# Fitting a nanobody to the helical face of a RelE/ParE toxin

How does a binder cover a greasy patch ringed with charges? On this target, a type II toxin-antitoxin system RelE/ParE family toxin from Microbacteriaceae, exposed aliphatic side chains lie among arginines and carboxylates. Burying the former is favorable, but stripping water from the latter has a cost.

All structures and binding effects described here were computed, not measured.

Target sequence: MIQTFAENDTERVWQRVHVRKFGPDLQRIANRKLLILDAAETINDLRVPPGNRLEQLQGNRKDQHSIRVNDQWRICFTWTPAGPIDVEITDYH

Starting nanobody (VHH) sequence: QLQLVESGGGLVQAGGSMRLSCAASRNVDTLYLGWHRQAPGKQRELVAKIFLGRYGYADSVKGRFTISRDNTKNTVYLQMNSLKVEDTAVYYCAALDADDDGLYWGQGTQVTVSS

Here is the predicted structure of the unmutated complex.
Amino acid sequence: MIQTFAENDTERVWQRVHVRKFGPDLQRIANRKLLILDAAETINDLRVPPGNRLEQLQGNRKDQHSIRVNDQWRICFTWTPAGPIDVEITDYH
Amino acid sequence: QLQLVESGGGLVQAGGSMRLSCAASRNVDTLYLGWHRQAPGKQRELVAKIFLGRYGYADSVKGRFTISRDNTKNTVYLQMNSLKVEDTAVYYCAALDADDDGLYWGQGTQVTVSS
Repeated sequence: MIQTFAENDTERVWQRVHVRKFGPDLQRIANRKLLILDAAETINDLRVPPGNRLEQLQGNRKDQHSIRVNDQWRICFTWTPAGPIDVEITDYH
Repeated sequence: QLQLVESGGGLVQAGGSMRLSCAASRNVDTLYLGWHRQAPGKQRELVAKIFLGRYGYADSVKGRFTISRDNTKNTVYLQMNSLKVEDTAVYYCAALDADDDGLYWGQGTQVTVSS
């Protein structure tokens, strides 16, 4: 279960509130990915569907992961035993 | 393409029971099946889910509500017992289809719990 968000706009997407800076397709896909993230009980649950392209980040961020929304955007988060924290829709460019 | 239709809502007295049904238009492999609810002026919240074969419930409904599935009827149920006034909401079913990665929602069914 998602515990916290790193920014308000990501939380608004989760709440199904329109966010102008995210186009409607991005918001729809991101909301679906957030639902999967909220439902996951272990980090490995996020390997399904494979289009999530689950990645662990590198270096001093290696406790962080991301899942793909599209070619430009990912959802980044820290995985904890209580669930994901600091959840953020991030521009991957 | 996948249609979900909820039924079984209505008016019930506090302490009573009610069973919601969600009929799917076809038999599908699903990654996620869930019941969500939205009370007036509140955000939509998870009630109960089946994700990757595991069952989960919101803390507020644990021990009172049971999600179940009948694959022969393409139907998901929510058995609600010991109902409270705060359970009053529109209840929606949701399904994530494994075949097309689509997230589908029903139209919702009203549940009203009177004291």

Numbering is sequential along each chain and follows no antibody scheme. Target residues are marked as such, and all others belong to the binder. Each mutant was compared with the reference, the best design up to that point.

## CDR1 and CDR2 around the target's Ala39 and Asp45

Leu52→Tyr replaced a CDR2 leucine that rested against target Asp45. The predicted consequence for complex formation was a large loss. No reliable binding geometry emerged, perhaps because the site lacked room for a rigid ring.

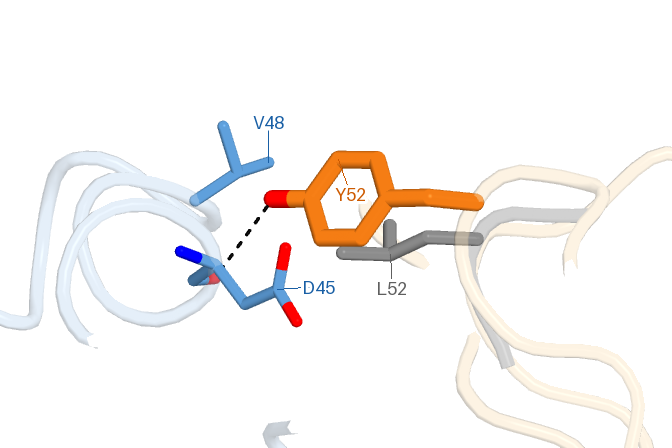
Leu52→Tyr beside target Asp45 and Val48, with the old side chain gray, the new one orange and target residues blue. Here and below, any dashes link polar atoms that lie close in one sampled model; the discussion ignores those that don't recur across predictions.

Tyr32→Arg removed a CDR1 ring lying on target Leu35 and Ala39. With it introduced, computed affinity fell sharply. The mutant could not be placed with confidence, and a flexible cation was probably a poor cover for these nonpolar residues.

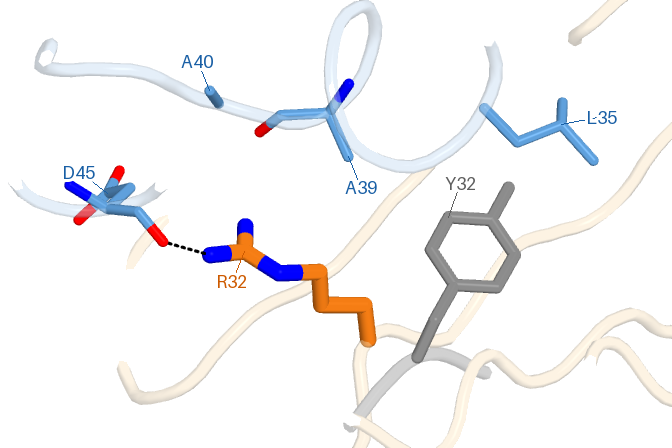
Tyr32→Arg with target Leu35, Ala39, Ala40 and Asp45.

Phe51→Tyr added a hydroxyl to the CDR2 ring covering target Ala39 and Ala40. This variant was predicted to bind less strongly. Tyrosine kept both contacts and also reached target Asp45, but dehydrating its hydroxyl may have cost more than that contact returned.

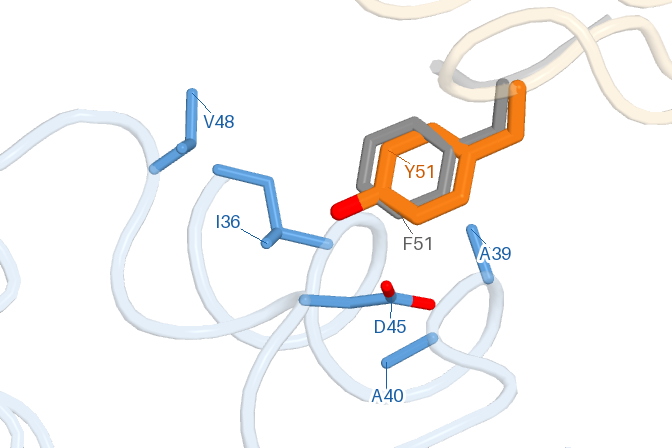
Phe51→Tyr among target Ile36, Ala39, Ala40, Asp45 and Val48.

Tyr55→Ile changed a CDR2 residue that only grazed target Glu41. Set against the reference, its modelled binding was far inferior. No dependable complex emerged, which so faint a contact does not explain; the tyrosine may have supported the loop's shape.

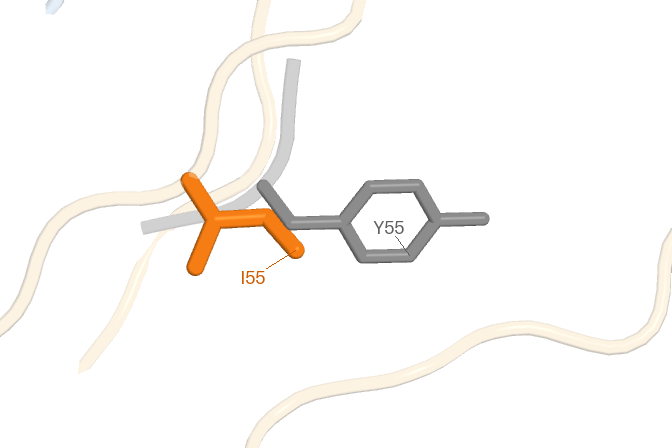
Tyr55→Ile, with no target residue close enough to be drawn.

Phe51→Ser put a small polar group in place of the ring over target Ala39 and Ala40. The computed result was a large loss of binding. The binder's placement became uncertain, suggesting that the small alanines needed a broad hydrophobic partner.

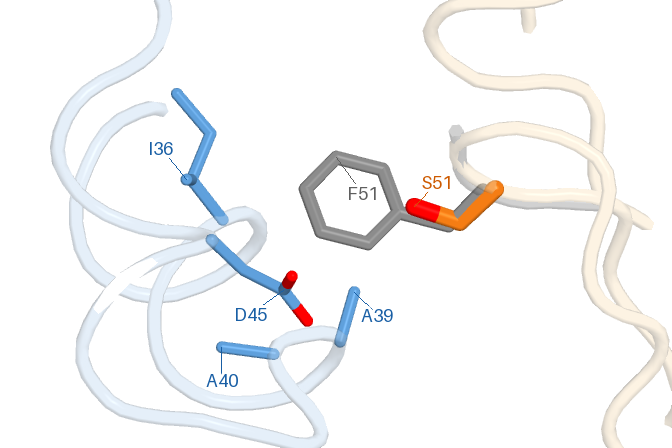
Phe51→Ser laid onto the earlier design's pose, with target Ile36, Ala39, Ala40 and Asp45.

Tyr32→Glu exchanged the ring on target Leu35 and Ala39 for an acid. Predicted affinity dropped steeply, and no convincing arrangement was found. Since both charges fared badly here, the likely problem was trading a neutral ring for a charge of either sign.

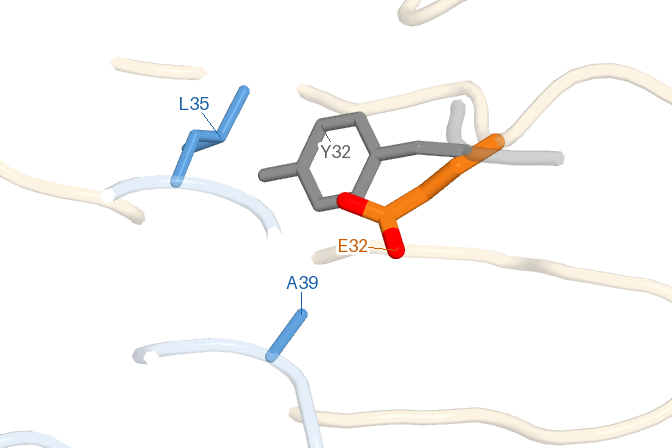
Tyr32→Glu laid onto the earlier design's pose, with target Leu35 and Ala39.

## CDR3 position 98 and the CDR2 lysine

Ala98→Tyr enlarged a CDR3 residue that had no consistent contact with the target. The mutant was expected to bind more strongly and became the reference. Tyr98 reached target Val48, plausibly burying more nonpolar surface. Leu31 shifted from target Pro49 to target Ile36, Leu52 gained target Val48, and Leu96 gained target Leu35, although Asp101 lost a backbone hydrogen bond to target Arg32.

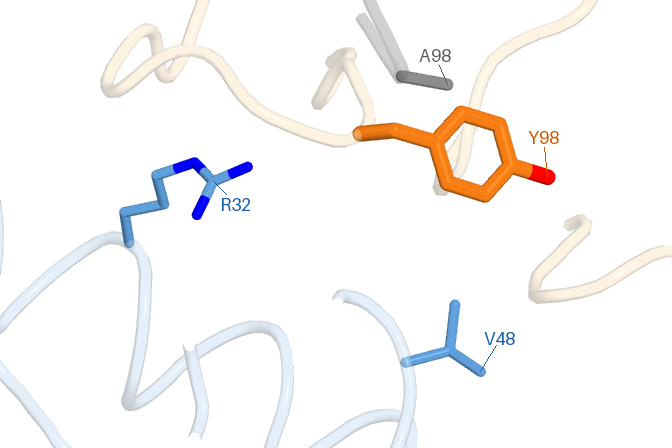
Ala98→Tyr near target Arg32 and Val48.

Lys49→Val shortened a CDR2 side chain that lay against target Ala39 and hydrogen-bonded to its backbone. Compared with the new reference, predicted binding was far weaker. Valine scarcely reached the alanine, and Asp101 lost a backbone hydrogen bond to target Arg28. Both lysine's length and its amine probably mattered.

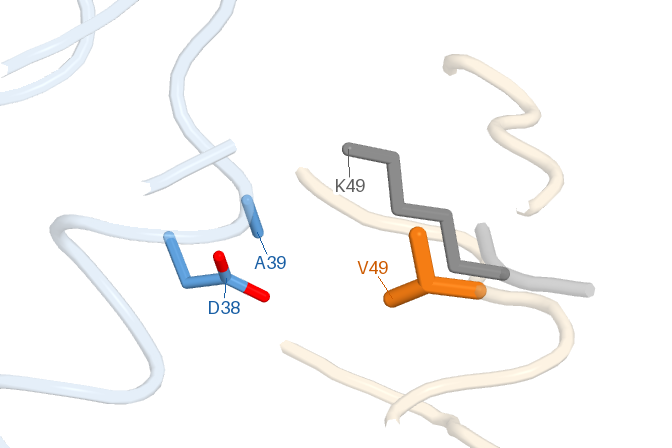
Lys49→Val beside target Asp38 and Ala39.

Lys49→Ile put a somewhat longer hydrocarbon than valine at the same contact with target Ala39. The modelled effect on complex formation was a loss. Isoleucine preserved the packing but could not supply the hydrogen bond. New backbone hydrogen bonds, from Arg44 to target Gln15 and from Asp99 to target Arg32, apparently did not compensate.

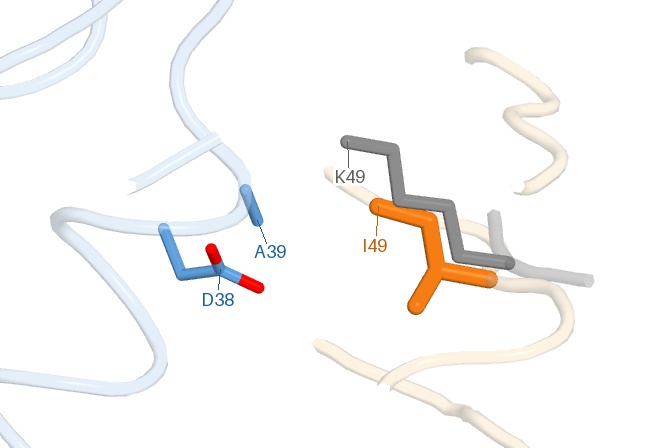
Lys49→Ile beside target Asp38 and Ala39.

## Along the target helix from Asn31 to Ala39

Leu103→Trp enlarged a CDR3 residue touching target Asn31 and Leu35. With this swap, computed affinity fell a long way. There was no trustworthy pose, possibly because the indole held the binder away from the helix.

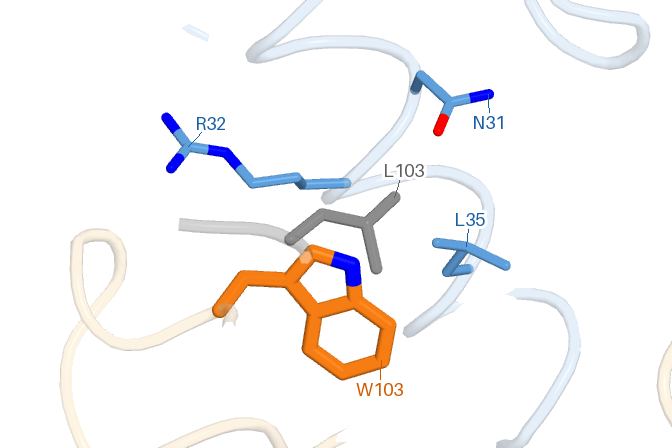
Leu103→Trp with target Asn31, Arg32 and Leu35.

Leu31→Phe altered the CDR1 contact with target Ile36. The variant was predicted to bind more weakly. The ring kept that contact and added target Pro49, but Asp97 and Asp101 lost backbone hydrogen bonds to target Arg32 and Arg28, respectively, and Trp105 left target Arg16. Extra bulk in one loop may have displaced another.

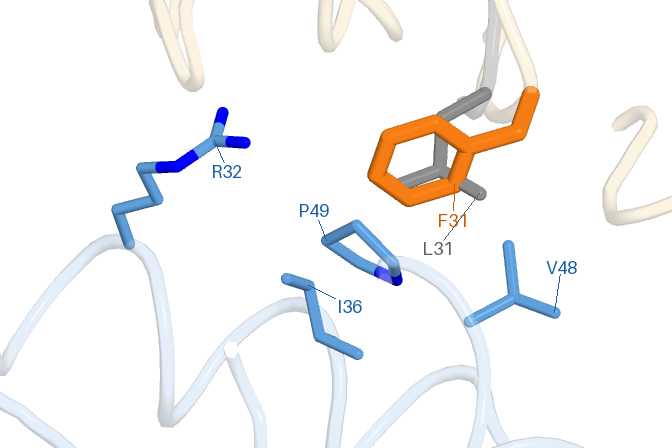
Leu31→Phe among target Arg32, Ile36, Val48 and Pro49.

Leu96→Phe replaced a CDR3 leucine nestled among target Arg32, Leu35 and Ile36. Its computed binding ranked far below the reference. Phenylalanine lost the arginine contact, Tyr32 parted from target Leu35, and the same CDR3 backbone hydrogen bonds disappeared. A flat ring probably fitted this niche less well than a branched chain.

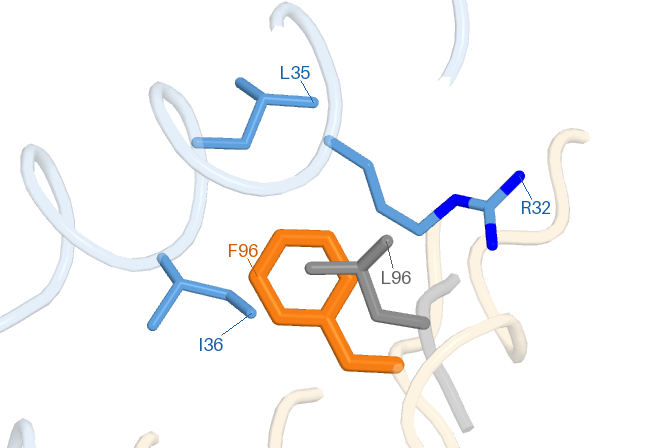
Leu96→Phe with target Arg32, Leu35 and Ile36.

Tyr32→Met substituted a flexible, uncharged chain for the ring on target Leu35 and Ala39. The predicted consequence was a heavy loss of binding. Methionine only brushed the alanine, and Asp101 lost its bond to target Arg28. Hydrophobicity alone seemed insufficient without tyrosine's shape.

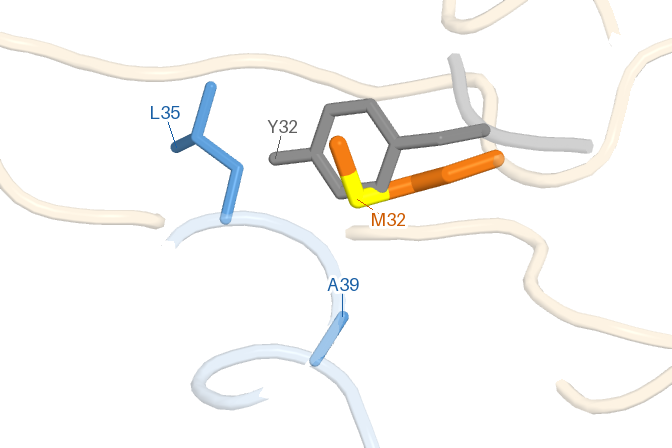
Tyr32→Met beside target Leu35 and Ala39.

Leu103→Ala trimmed the side chain that met target Asn31 and Leu35. Modelled affinity rose, and the swap joined Tyr98 in the reference. Alanine settled against target Arg32, while framework Arg44 gained hydrogen bonds to target Trp14 and Gln15 and escaped the like charge of target Arg16. Leu31 regained target Pro49, though Tyr98 left target Val48 and Asp101 lost its bond to target Arg28. Less bulk probably let the binder seat itself more comfortably.

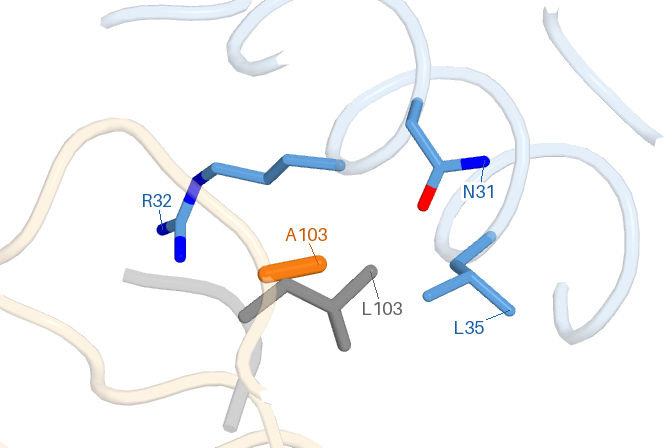
Leu103→Ala with target Asn31, Arg32 and Leu35.

## Facing the target's Arg32 and Asp45

Asp100→Glu lengthened a CDR3 residue whose backbone hydrogen-bonded to target Arg32. The mutant was expected to bind about as strongly, so the reference stayed unchanged. Glutamate made only glancing contact with the arginine, suggesting that little depended on this particular interaction.

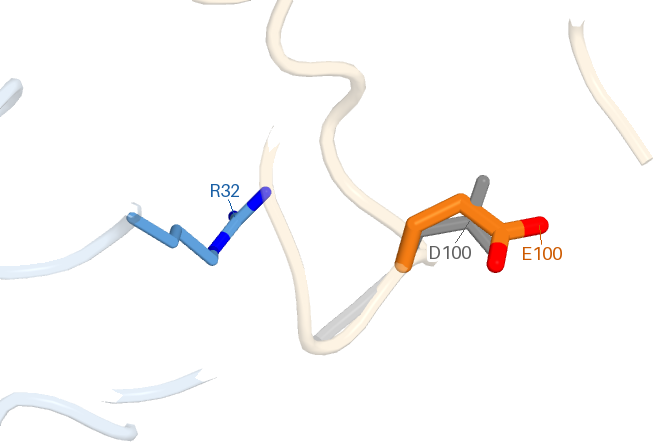
Asp100→Glu near target Arg32.

Leu52→Asp replaced the leucine now touching target Asp45 and Val48. Against the reference, predicted binding was much poorer. No credible complex was obtained, plausibly because the swap removed nonpolar packing and brought two carboxylates together.

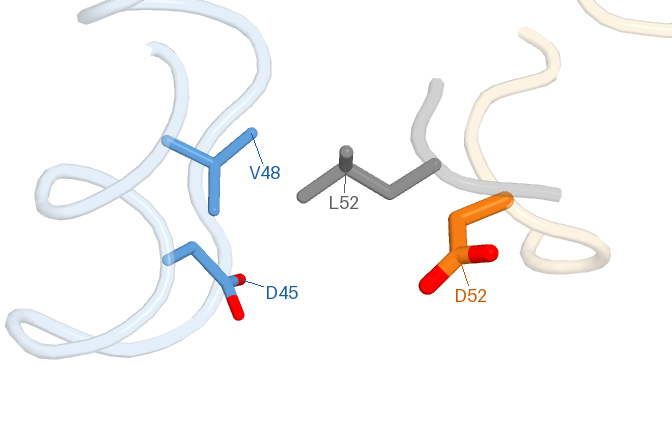
Leu52→Asp beside target Asp45 and Val48.

Leu96→Glu introduced an acid where leucine contacted target Arg32, Leu35 and Ile36. The computed effect on complex formation was a large loss. The binding mode was left uncertain; any attraction to the arginine was probably outweighed by burying a charge against the aliphatic residues.

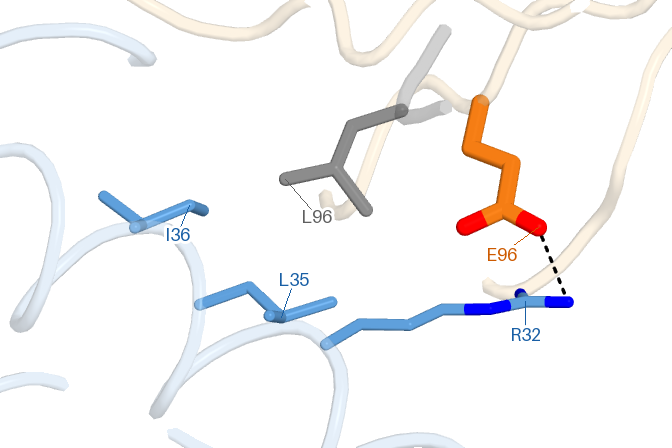
Leu96→Glu with target Arg32, Leu35 and Ile36.

## CDR1 position 28 and the contact at the target's Ala39

Val28→Phe changed a CDR1 residue with no persistent target contact. With it introduced, predicted affinity rose, and the mutant became the reference. Phe28 made no lasting contact either, but Tyr98 now touched target Val48 and Pro49, while Leu52 left target Val48. The benefit may have been indirect, through the arrangement of the loops.

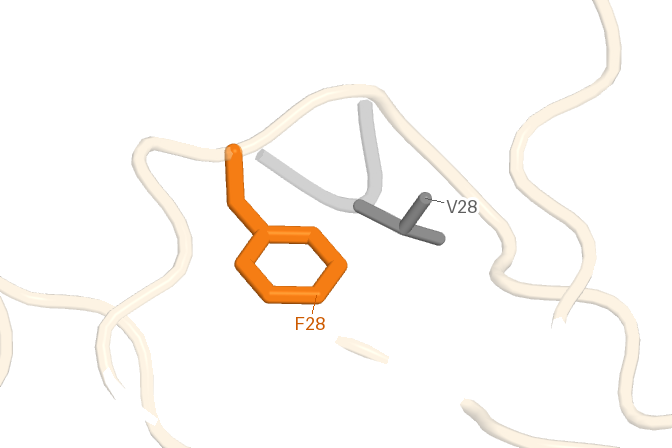
Val28→Phe, with the old binder laid onto the new pose and no target residue close enough to be drawn.

Lys49→Val, in this new background, again removed the lysine that touched and hydrogen-bonded to target Ala39. The variant was predicted to bind less strongly. Valine hardly met the alanine, and Arg44 lost hydrogen bonds to the backbone of target Trp14 and Gln15 and approached the charge of target Arg16. Gln43 gained a hydrogen bond to target Gln15, apparently too little to offset these losses.

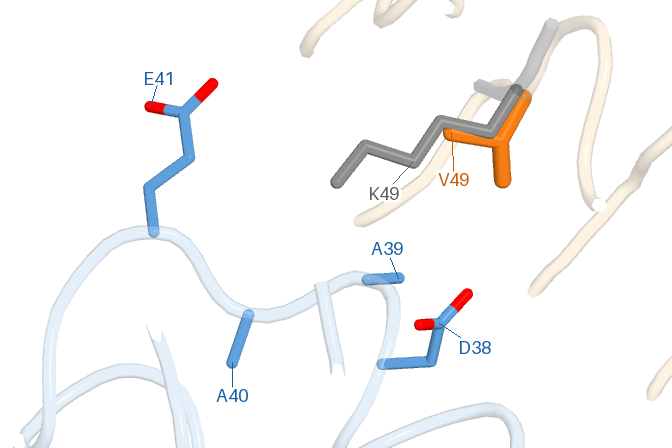
Lys49→Val with target Asp38, Ala39, Ala40 and Glu41.

## The whole interface

The best design carried Val28→Phe + Ala98→Tyr + Leu103→Ala. It was predicted to bind far better than the start, with a confidently modelled interface.

Final sequence: QLQLVESGGGLVQAGGSMRLSCAASRNFDTLYLGWHRQAPGKQRELVAKIFLGRYGYADSVKGRFTISRDNTKNTVYLQMNSLKVEDTAVYYCAALDYDDDGAYWGQGTQVTVSS

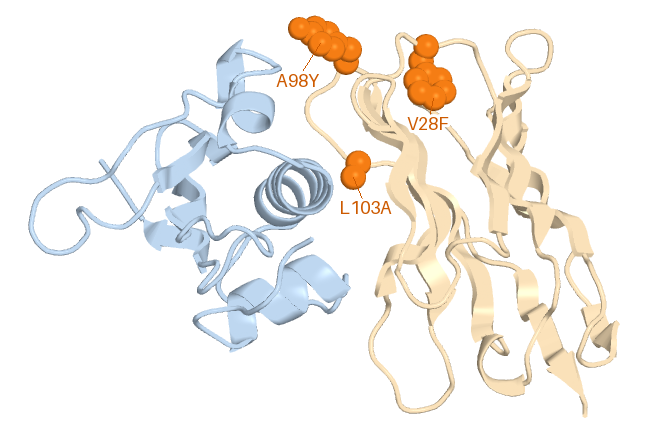
The final complex, with the target pale blue, the binder pale orange and the side chains that differ from the start as orange spheres.

The predictions favored closely fitted nonpolar cover for target Leu35, Ile36, Ala39 and Ala40: tyrosine at binder position 32, phenylalanine at 51, and leucines at 31 and 96. Tyr98 extended that cover to target Val48 and Pro49, while position 52 did best with leucine and 103 with a small side chain. Aromatic residues at 28 and 55 were preferred despite little direct contact.

Around this core, the favored design met polar groups with polar partners. Lys49 bonded to the backbone of target Ala39, and the CDR3 backbone engaged target Arg32. Arg54 formed salt bridges with target Glu41 and Asp45, and framework Gln43 and Arg44 bonded to target Glu11, Trp14 and Gln15, though no swap tested these three binder positions. The predictions argued against charges at 32, 52 and 96, larger rings at 31, 52, 96 and 103, loss of the ring at 32, 51 or 55, a hydroxyl at 51, and a plain hydrocarbon at 49.